Engineer: The target is tRNA (guanine-N(7)-)-methyltransferase from Bacteroidota: MGRGKLEKFAVNATRANVVEPGKENFEKLKGRWNSDFFLKDQPLILEVGCGKGEYTVGMAKIFPDKNYIGIDIKGNRIWKGSSLAEEAGLYNVGFLRIFLENLDQHFGEKEVDEIWITFPDPQPRKRDIKRRLTSPRFLQMYERILKPGGKLHLKTDSDLLFEYSLEVLQERKASNLLHTSDLYQSELQEHTMGIYTTFEKKYLDLSVPIKYLQYTVY

The starting design is an 89-residue minibinder: MTKEEAMARLAELRALNSNDLDILEEMADIMYLVVFELGPTKSEQAQLSEAVKEVMKKVDAIEMKNPTAQSERVFDIATEVHYKLFINR

In silico complex, binder last:
Amino acid sequence: MGRGKLEKFAVNATRANVVEPGKENFEKLKGRWNSDFFLKDQPLILEVGCGKGEYTVGMAKIFPDKNYIGIDIKGNRIWKGSSLAEEAGLYNVGFLRIFLENLDQHFGEKEVDEIWITFPDPQPRKRDIKRRLTSPRFLQMYERILKPGGKLHLKTDSDLLFEYSLEVLQERKASNLLHTSDLYQSELQEHTMGIYTTFEKKYLDLSVPIKYLQYTVY
Amino acid sequence: MTKEEAMARLAELRALNSNDLDILEEMADIMYLVVFELGPTKSEQAQLSEAVKEVMKKVDAIEMKNPTAQSERVFDIATEVHYKLFINR
């Protein structure tokens, strides 16, 4: 029998790669992630809604010259991601446990180079639209923390979320909006910078097209 | 449901000291309503903080034996309540 969720929370409290309520640094890293947490000034990349952190850690392994933060509210998922990072001996990845709507309390204006949203819960009910990670309130928040020229990326298997996201971004006249309903049958696969090989094989084996979009903030 | 009614019902359910997932779910839903919609007083926040810890502990124990969609939902709600109470203290 493995550890319960509360035991995993207790492990998180001991880990330097986890930032969470109750830790000394929890409210001190806004604008200071590269200088105070990573101690290395390199591109800062967020995975918003990182789940168990497999994509966050996978990207950090492939790109050691970038700093990665996986962000989720669920402590047992953060426990899994932080464990993977520790086992791999990685110093360029960390985890932040917060509500995603509080992201701008933990990142400064124009601090972040890229934001990745990978396979988020599509929130299909009409009453849950504001919980979608590409709703206008979330987009406004991402745009405040992204640098000029910074990019937001969405990968999803959900037609509903993809079409919603396109509609919102087109209404907002998003700059350099690129999109495809089938990433691996498109010219856009080169923009995923190789990380699609660590994740997408599962969906490709199921013959589920992966929808992708990106846009640039100025 | 008024905040007074919600807090009274929560106290009633806490007094049962139950490990029944349906009861724990009602407690979590009430705490969520008070914390995210109705607005608790400082005294109520203290009571809610203790109640949510009780729910988290009991649901975690249930899930160690047999996780279900219901138990996962209840634990997630309780985690969100607990986080919100911490930020608001």
């Amino acid at each position: 029998m493995g550890r319960g969720k509360l035991e995993k929370f207790a492990v998180n409290a001991t880990r330097a790669n986890v930032v969470e309520p109750g830790k000394e640094n929890f409210e001190k890293l806004k604008g200071r992630w590269n200088s105070d947490f990573f101690l290395k000034d390199q591109p800062l990349i967020l995975e918003v809604g990182c789940g168990k952190g497999e994509y966050t850690v996978g990207m950090a392994k492939i790109f050691p010259d970038k700093n990665y933060i996986g962000i989720d509210i669920k402590g047992n998922r953060i426990w899994k991601g932080s464990s993977l990072a520790e086992e791999a001996g990685l110093y360029n990845v960390g985890f932040l446990r917060i509500f995603l709507e509080n992201l701008d309390q933990h990142f400064g204006e124009k601090e972040v180079d890229e934001i990745w949203i990978t396979f988020p819960d599509p929130q299909p009910r009409k009453r849950d639209i504001k919980r979608r990670l590409t709703s206008p309130r979330f987009l406004q928040m991402y745009e405040r923390i992204l640098k000029p020229g910074g990019k937001l990326h969405l990968k999803t298997d959900s037609d509903l979320l993809f079409e919603y996201s396109l509609e919102v971004l087109q209404e907002r006249k998003a700059s350099n909006l690129l999109h495809t309903s089938d990433l691996y049958q498109s010219e856009l696969q080169e923009h995923t910078m190789g990380i699609y090989t660590t994740f997408e094989k599962k969906y490709l084996d199921l013959s589920v097209p992966i929808k992708y979009l990106q846009y640039t903030v100025y | 449901m008024t905040k007074e009614e919600a807090m009274a019902r929560l106290a009633e359910l806490r007094a049962l000291n139950s490990n029944d997932l349906d009861i724990l779910e009602e407690m979590a839903d009430i705490m969520y309503l008070v914390v995210f919609e109705l607005g608790p007083t400082k005294s109520e926040q203290a009571q809610l903080s203790e109640a949510v810890k009780e729910v988290m502990k009991k649901v975690d124990a249930i899930e160690m034996k047999n996780p279900t969609a219901q138990s996962e939902r209840v634990f997630d709600i309780a985690t969100e309540v607990h986080y919100k109470l911490f930020i608001n203290r």

Where do they meet?

Analyst: Binder helix 3 lies against the target's N-terminal G4, K5 and L6. Helix 4 runs from target K5 and F9, past K74, to a largely hydrophobic surface that includes P21, F26, I73, I98 and F99. All structures and binding outcomes here are computed rather than measured.

Engineer: Is binding lost with R89K in the binder?

Analyst: Yes, predicted binding declines sharply. R89, at the binder's C-terminus, has no stable target contact, yet the lysine variant cannot be placed reliably on the target. The charge is unchanged, and the contacts don't explain the result.

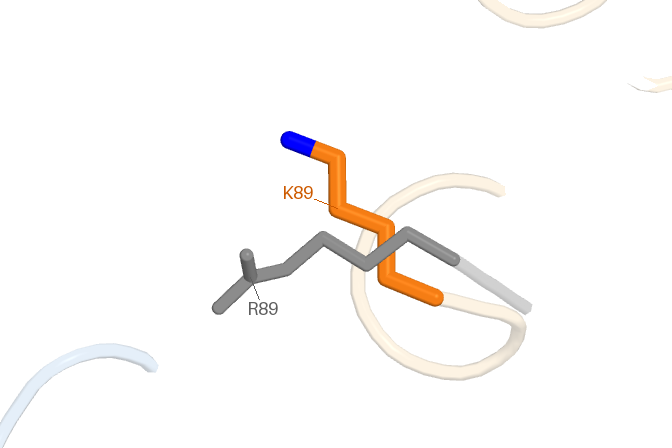
R89K is overlaid on the earlier pose, old side chain gray and new orange, with no target residue (otherwise blue) near enough to draw. Only one of the repeated predictions is pictured each time, with dashes for its possible hydrogen bonds; the description keeps to bonds found in a majority of the models.

Engineer: What's the binding outcome of Q45R?

Analyst: No meaningful shift is predicted. Neither glutamine nor arginine at this helix 3 position keeps in touch with the target, so the added charge probably has no partner. The starting design stays.

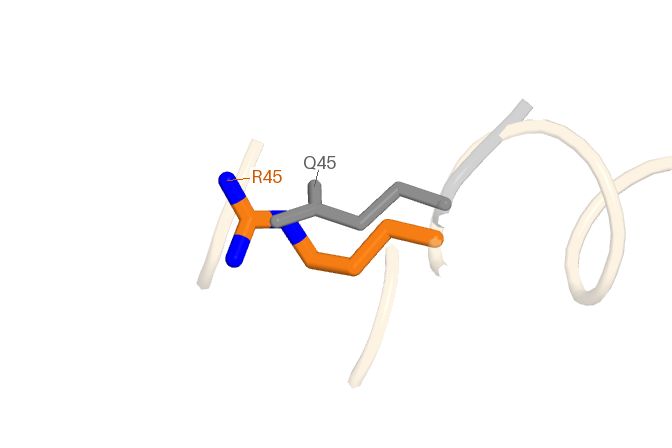
Q45R is shown with no target residue close enough to draw.

Engineer: Could F86I give the binder a tighter hold on the target?

Analyst: Yes, a much tighter predicted hold. On helix 4, phenylalanine rests against target P21 and G22, while isoleucine touches only P21. Elsewhere, binder T79 now meets target F9, and binder Y83 gains a hydrogen bond to the backbone of target R97. The smaller side chain may let the helix settle closer. This becomes the best design so far.

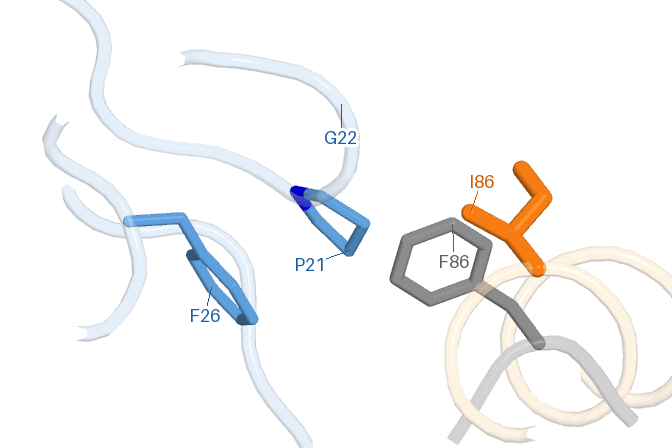
F86I is shown beside target P21, G22 and F26.

Engineer: Will the target be bound less tightly after adding E80M and I87Y?

Analyst: Yes, far less tightly in the prediction. On helix 4, E80 lies against target F99, and I87 now touches target P21. With both replaced, no dependable arrangement emerges. Tyrosine may be too bulky, or methionine a poor stand-in for a charged residue, but their effects can't be separated.

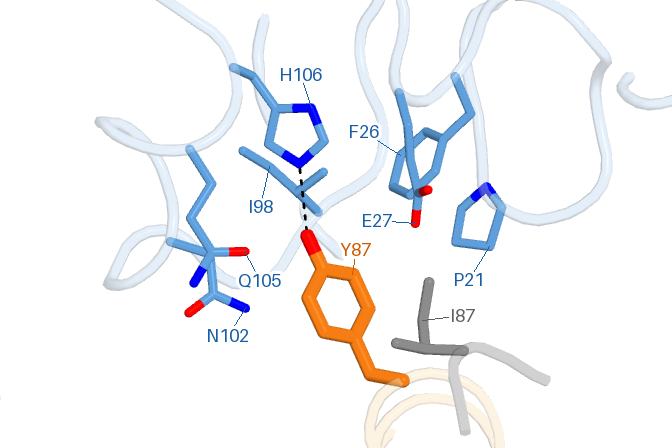
I87Y is shown with target residues including P21, F26 and I98.

Engineer: Is binding lost with D76Q and T79I?

Analyst: Yes, computed binding falls steeply, and the binder's placement becomes uncertain. On helix 4, D76 forms a salt bridge with target K74, and T79 touches target F9. Neutral glutamine cannot keep that charge pair, while isoleucine removes a hydroxyl and adds bulk. Either could matter.

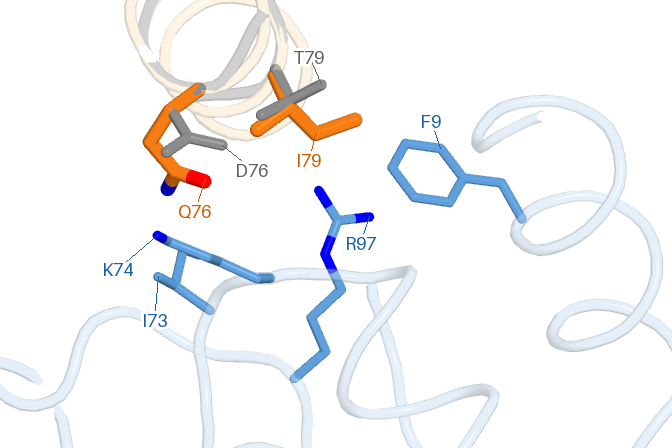
D76Q and T79I are overlaid on the earlier pose near target F9, I73, K74 and R97.

Engineer: What happens to binding with E72G and I87R?

Analyst: A large predicted reduction, with no clear bound arrangement. Binder E72 only grazes target K5, but glycine could destabilize helix 4. Arginine brings a long, charged side chain to where I87 makes a nonpolar contact with target P21. Neither substitution can be singled out.

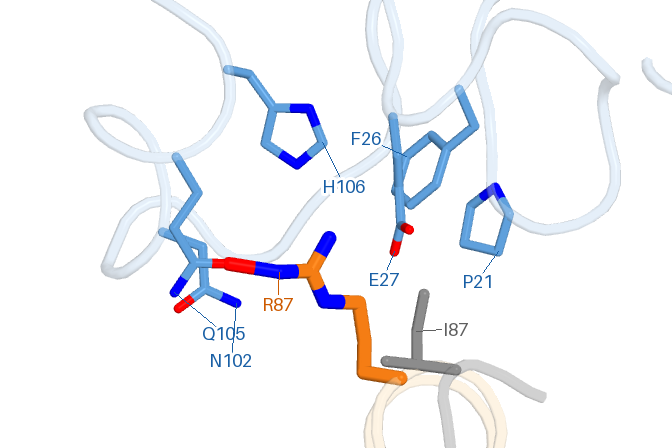
I87R is shown with target residues including P21, F26 and E27.

Engineer: Could M56L tighten the hold?

Analyst: No, the modelled hold is far looser. M56, on helix 3, nestles against target L6 and F9, whereas the leucine variant finds no convincing fit. Both residues are hydrophobic, so shape is the likely issue: methionine is flexible and unbranched, and may reach where leucine cannot.

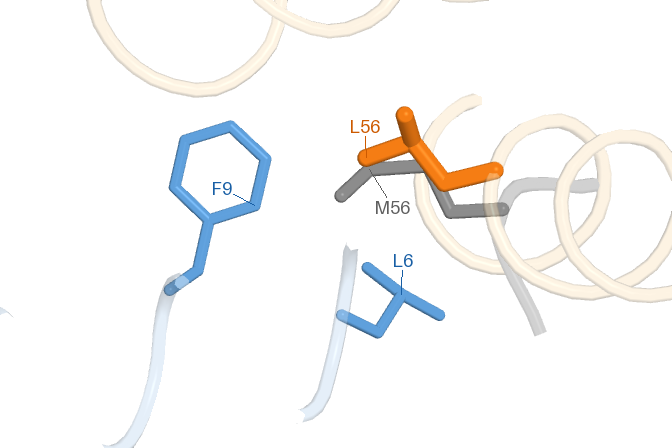
M56L is shown beside target L6 and F9.

Engineer: Will the target be held less tightly after M56E and E80K?

Analyst: Yes, much less tightly, by prediction, and the complex is poorly defined. M56E puts a charge where methionine meets the target's nonpolar L6 and F9, and E80K reverses a charge beside target F99. Burying glutamate could be costly, though both substitutions may contribute.

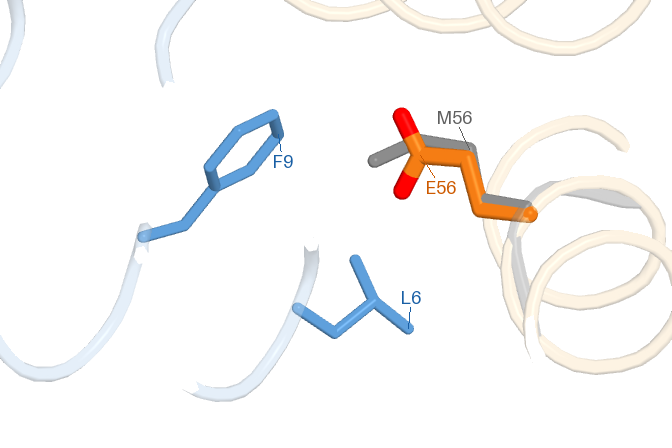
M56E is overlaid on the earlier pose beside target L6 and F9.

Engineer: Is binding lost with E80I alone?

Analyst: Yes, expected binding drops heavily. Binder E80 leans on target F99, and with isoleucine there is no trustworthy placement. An aromatic neighbour need not favor a hydrophobic replacement. Glutamate may offer its methylene groups to the ring while its charge stays in water, and it also suits a helix better than beta-branched isoleucine.

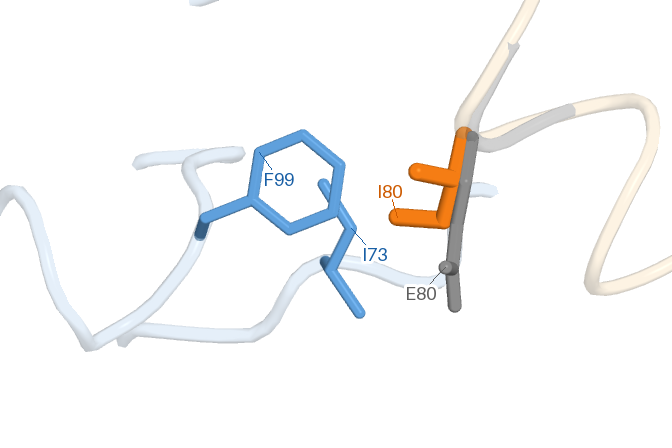
E80I is overlaid on the earlier pose near target I73 and F99.

Engineer: What's the outcome of F75H with I86M?

Analyst: A large reduction in predicted binding. On helix 4, F75 sits against target K5, L6 and F9, and I86 against target P21. The variant's contacts are too uncertain to read. Smaller, more polar histidine may cover that nonpolar patch poorly, but the methionine could share the blame.

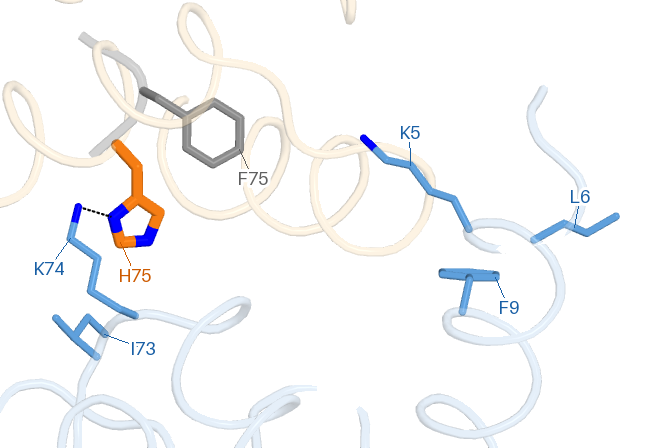
F75H is shown with target K5, L6, F9, I73 and K74.

Engineer: Could T79E and I87V give a tighter hold?

Analyst: Yes, a tighter hold is predicted. Binder T79 touches only target F9. Glutamate keeps that contact, reaches target K74, forms a salt bridge with R97 and hydrogen-bonds to the G75 backbone. Farther along helix 4, valine retains isoleucine's contact with target P21. An acid suits these basic neighbours, although neither substitution appears alone to settle the credit. Both join F86I in the best design so far.

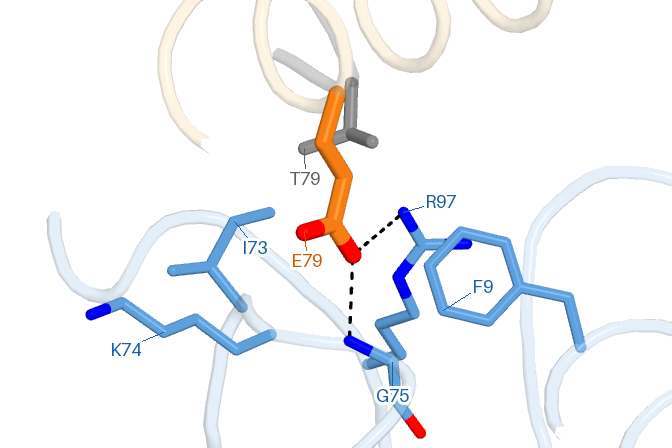
T79E is shown among target F9, I73, K74, G75 and R97.

Engineer: Will the target be bound less tightly after D60M and F75I?

Analyst: Yes, far less tightly in the model, with no reliable docking. D60, on helix 3, touches target G4 and hydrogen-bonds to the backbone of K5 and L6, a role methionine is ill suited to. F75I also removes the ring lying against target K5, L6 and F9. Both plausibly weaken the grip on the same segment.

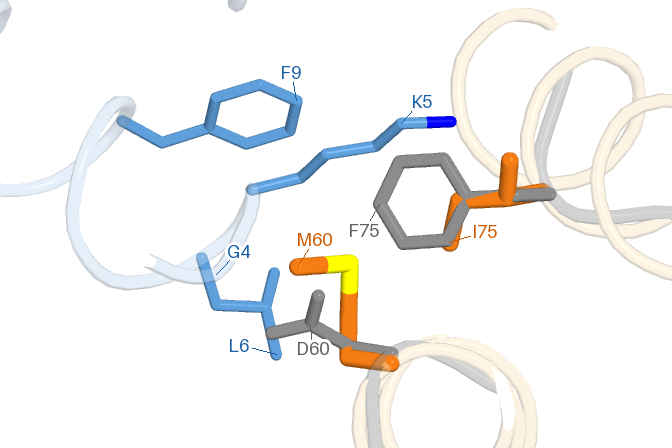
D60M and F75I are overlaid on the earlier pose near target G4, K5, L6 and F9.

Engineer: Is binding lost with Y83W?

Analyst: Yes, predicted binding declines greatly. Y83, on helix 4, contacts target P21, I73, R97, I98 and F99. Tryptophan keeps most of these but loses I98 and the hydrogen bond to the R97 backbone. Binder K84 picks up target F99, but binder I86 and V87 leave target P21, and binder E79 stops packing against target R97. The larger ring seems to unseat the helix.

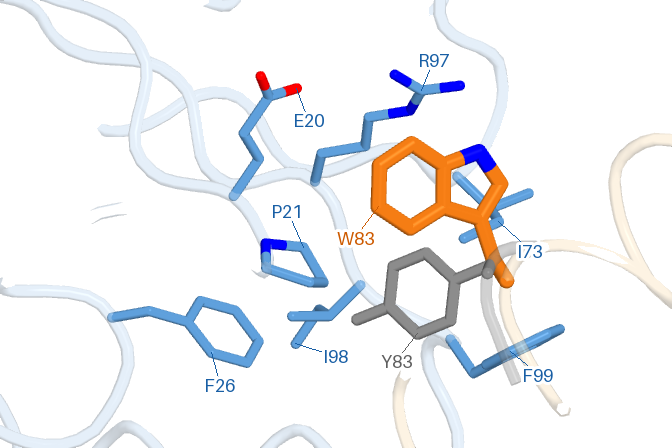
Y83W is shown with target residues including P21, I73, R97, I98 and F99.

Engineer: What does D60F do to binding?

Analyst: It causes a large computed reduction, leaving the binder's position unresolved. Binder D60 hydrogen-bonds to the backbone of target K5 and L6, apparently capping the start of a helix, where exposed amides favor a carboxylate. Phenylalanine cannot accept those bonds and may crowd the site.

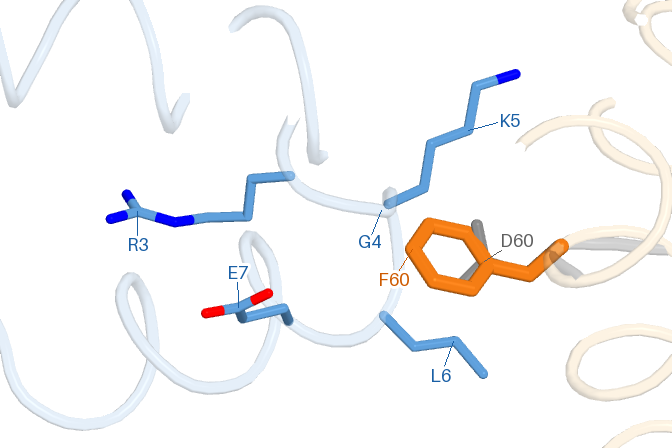
D60F is overlaid on the earlier pose beside target R3, G4, K5, L6 and E7.

Engineer: Could M56I and F75Y strengthen the hold?

Analyst: No, the predicted hold is much looser. Both positions lose target F9: isoleucine keeps only target L6, and tyrosine only K5. Binder D60 gains a salt bridge to target K5 but loses G4 and L6, including the L6 backbone bond. New contacts from binder K53 to target L6 and binder H82 to target F9 don't compensate. The branch, the hydroxyl or both may displace this target segment.

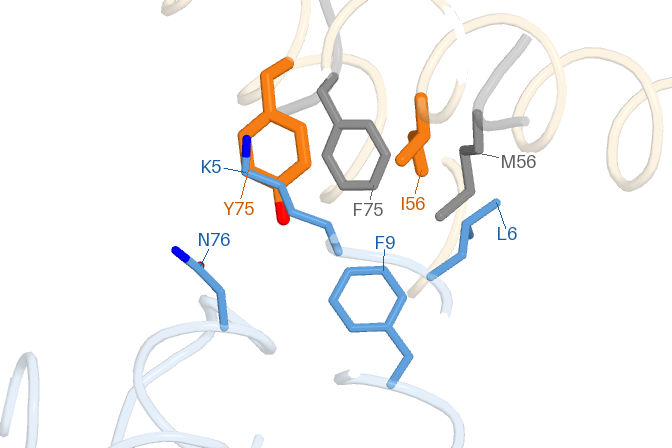
M56I and F75Y are shown with target K5, L6, F9 and N76.

Engineer: Will binding be weaker after E63D and I86L?

Analyst: Yes, it is predicted to be far weaker, and no credible complex emerges. E63, on helix 3, forms a salt bridge with target K5, which the shorter aspartate may not reach. Leucine moves the branch point of the side chain touching target P21. Charge and hydrophobicity are preserved, suggesting that geometry matters at one or both positions.

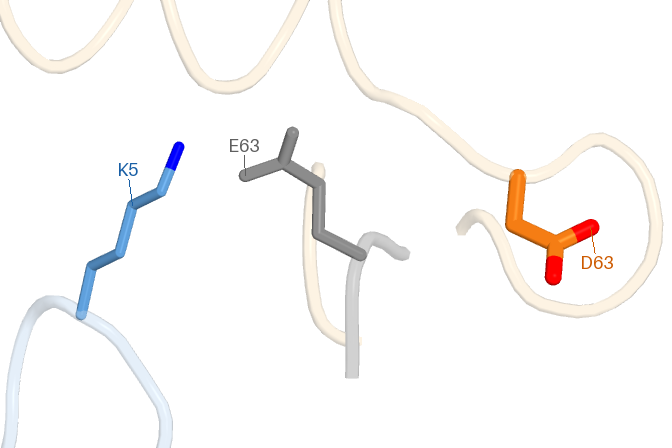
E63D is overlaid on the earlier pose beside target K5.

Engineer: Is binding lost with D60Y and M64Y?

Analyst: Yes, modelled binding falls sharply, and the binder has no settled position. Both original helix 3 residues touch target G4, and D60 supplies the bonds to the target's K5 and L6 backbone. Losing the carboxylate could hurt, as with D60F, and two large rings may obstruct the close approach to glycine.

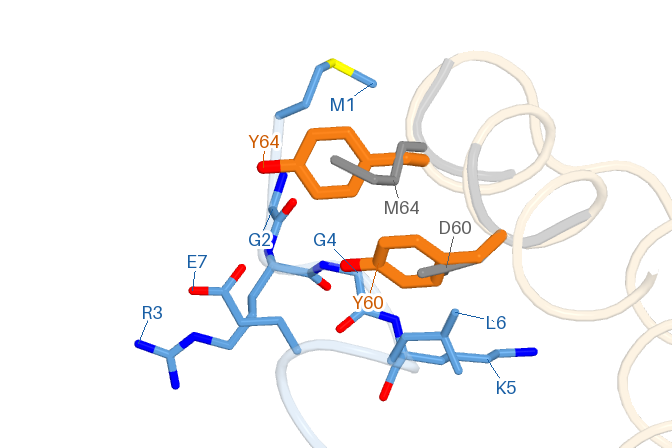
D60Y and M64Y are overlaid on the earlier pose near target M1 through E7.

Engineer: Which design is best overall?

Analyst: The one carrying F86I, T79E and I87V. It has a confidently modelled interface and is predicted to bind far better than the start.

Its sequence is: MTKEEAMARLAELRALNSNDLDILEEMADIMYLVVFELGPTKSEQAQLSEAVKEVMKKVDAIEMKNPTAQSERVFDIAEEVHYKLIVNR

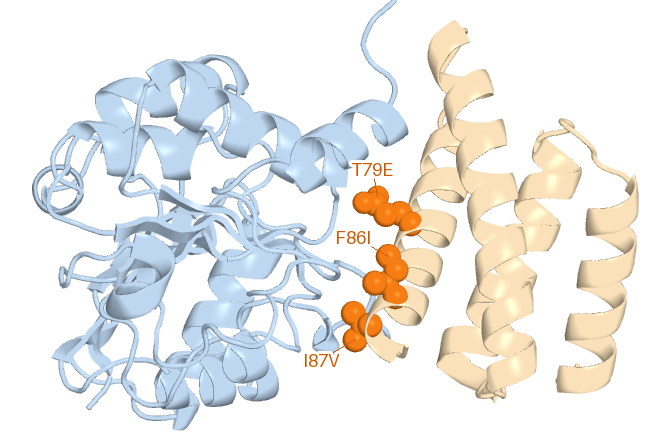
The whole final complex shows the target in pale blue and the binder in pale orange, with side chains changed from the start as orange spheres.

Engineer: What does this target want from a binder?

Analyst: At the target's N-terminal helix, the predictions favor binder D60 accepting backbone hydrogen bonds, with flexible M56 and aromatic F75 covering target L6 and F9. They also favor acids facing the target's basic residues: binder E63 at K5, D76 at K74 and E79 at R97. The evidence for those three acids and F75 comes only from paired substitutions.

Farther along helix 4, the predictions favor Y83, which combines broad packing with a bond to the target's R97 backbone, E80 beside target F99, and the compact aliphatic I86 and V87 against target P21. They disfavor bulky, uncharged replacements for binder D60, branching at 56, isoleucine at 80, tryptophan at 83 and phenylalanine at 86. Even conservative substitutions warrant caution, since length and shape appear to matter alongside chemical class.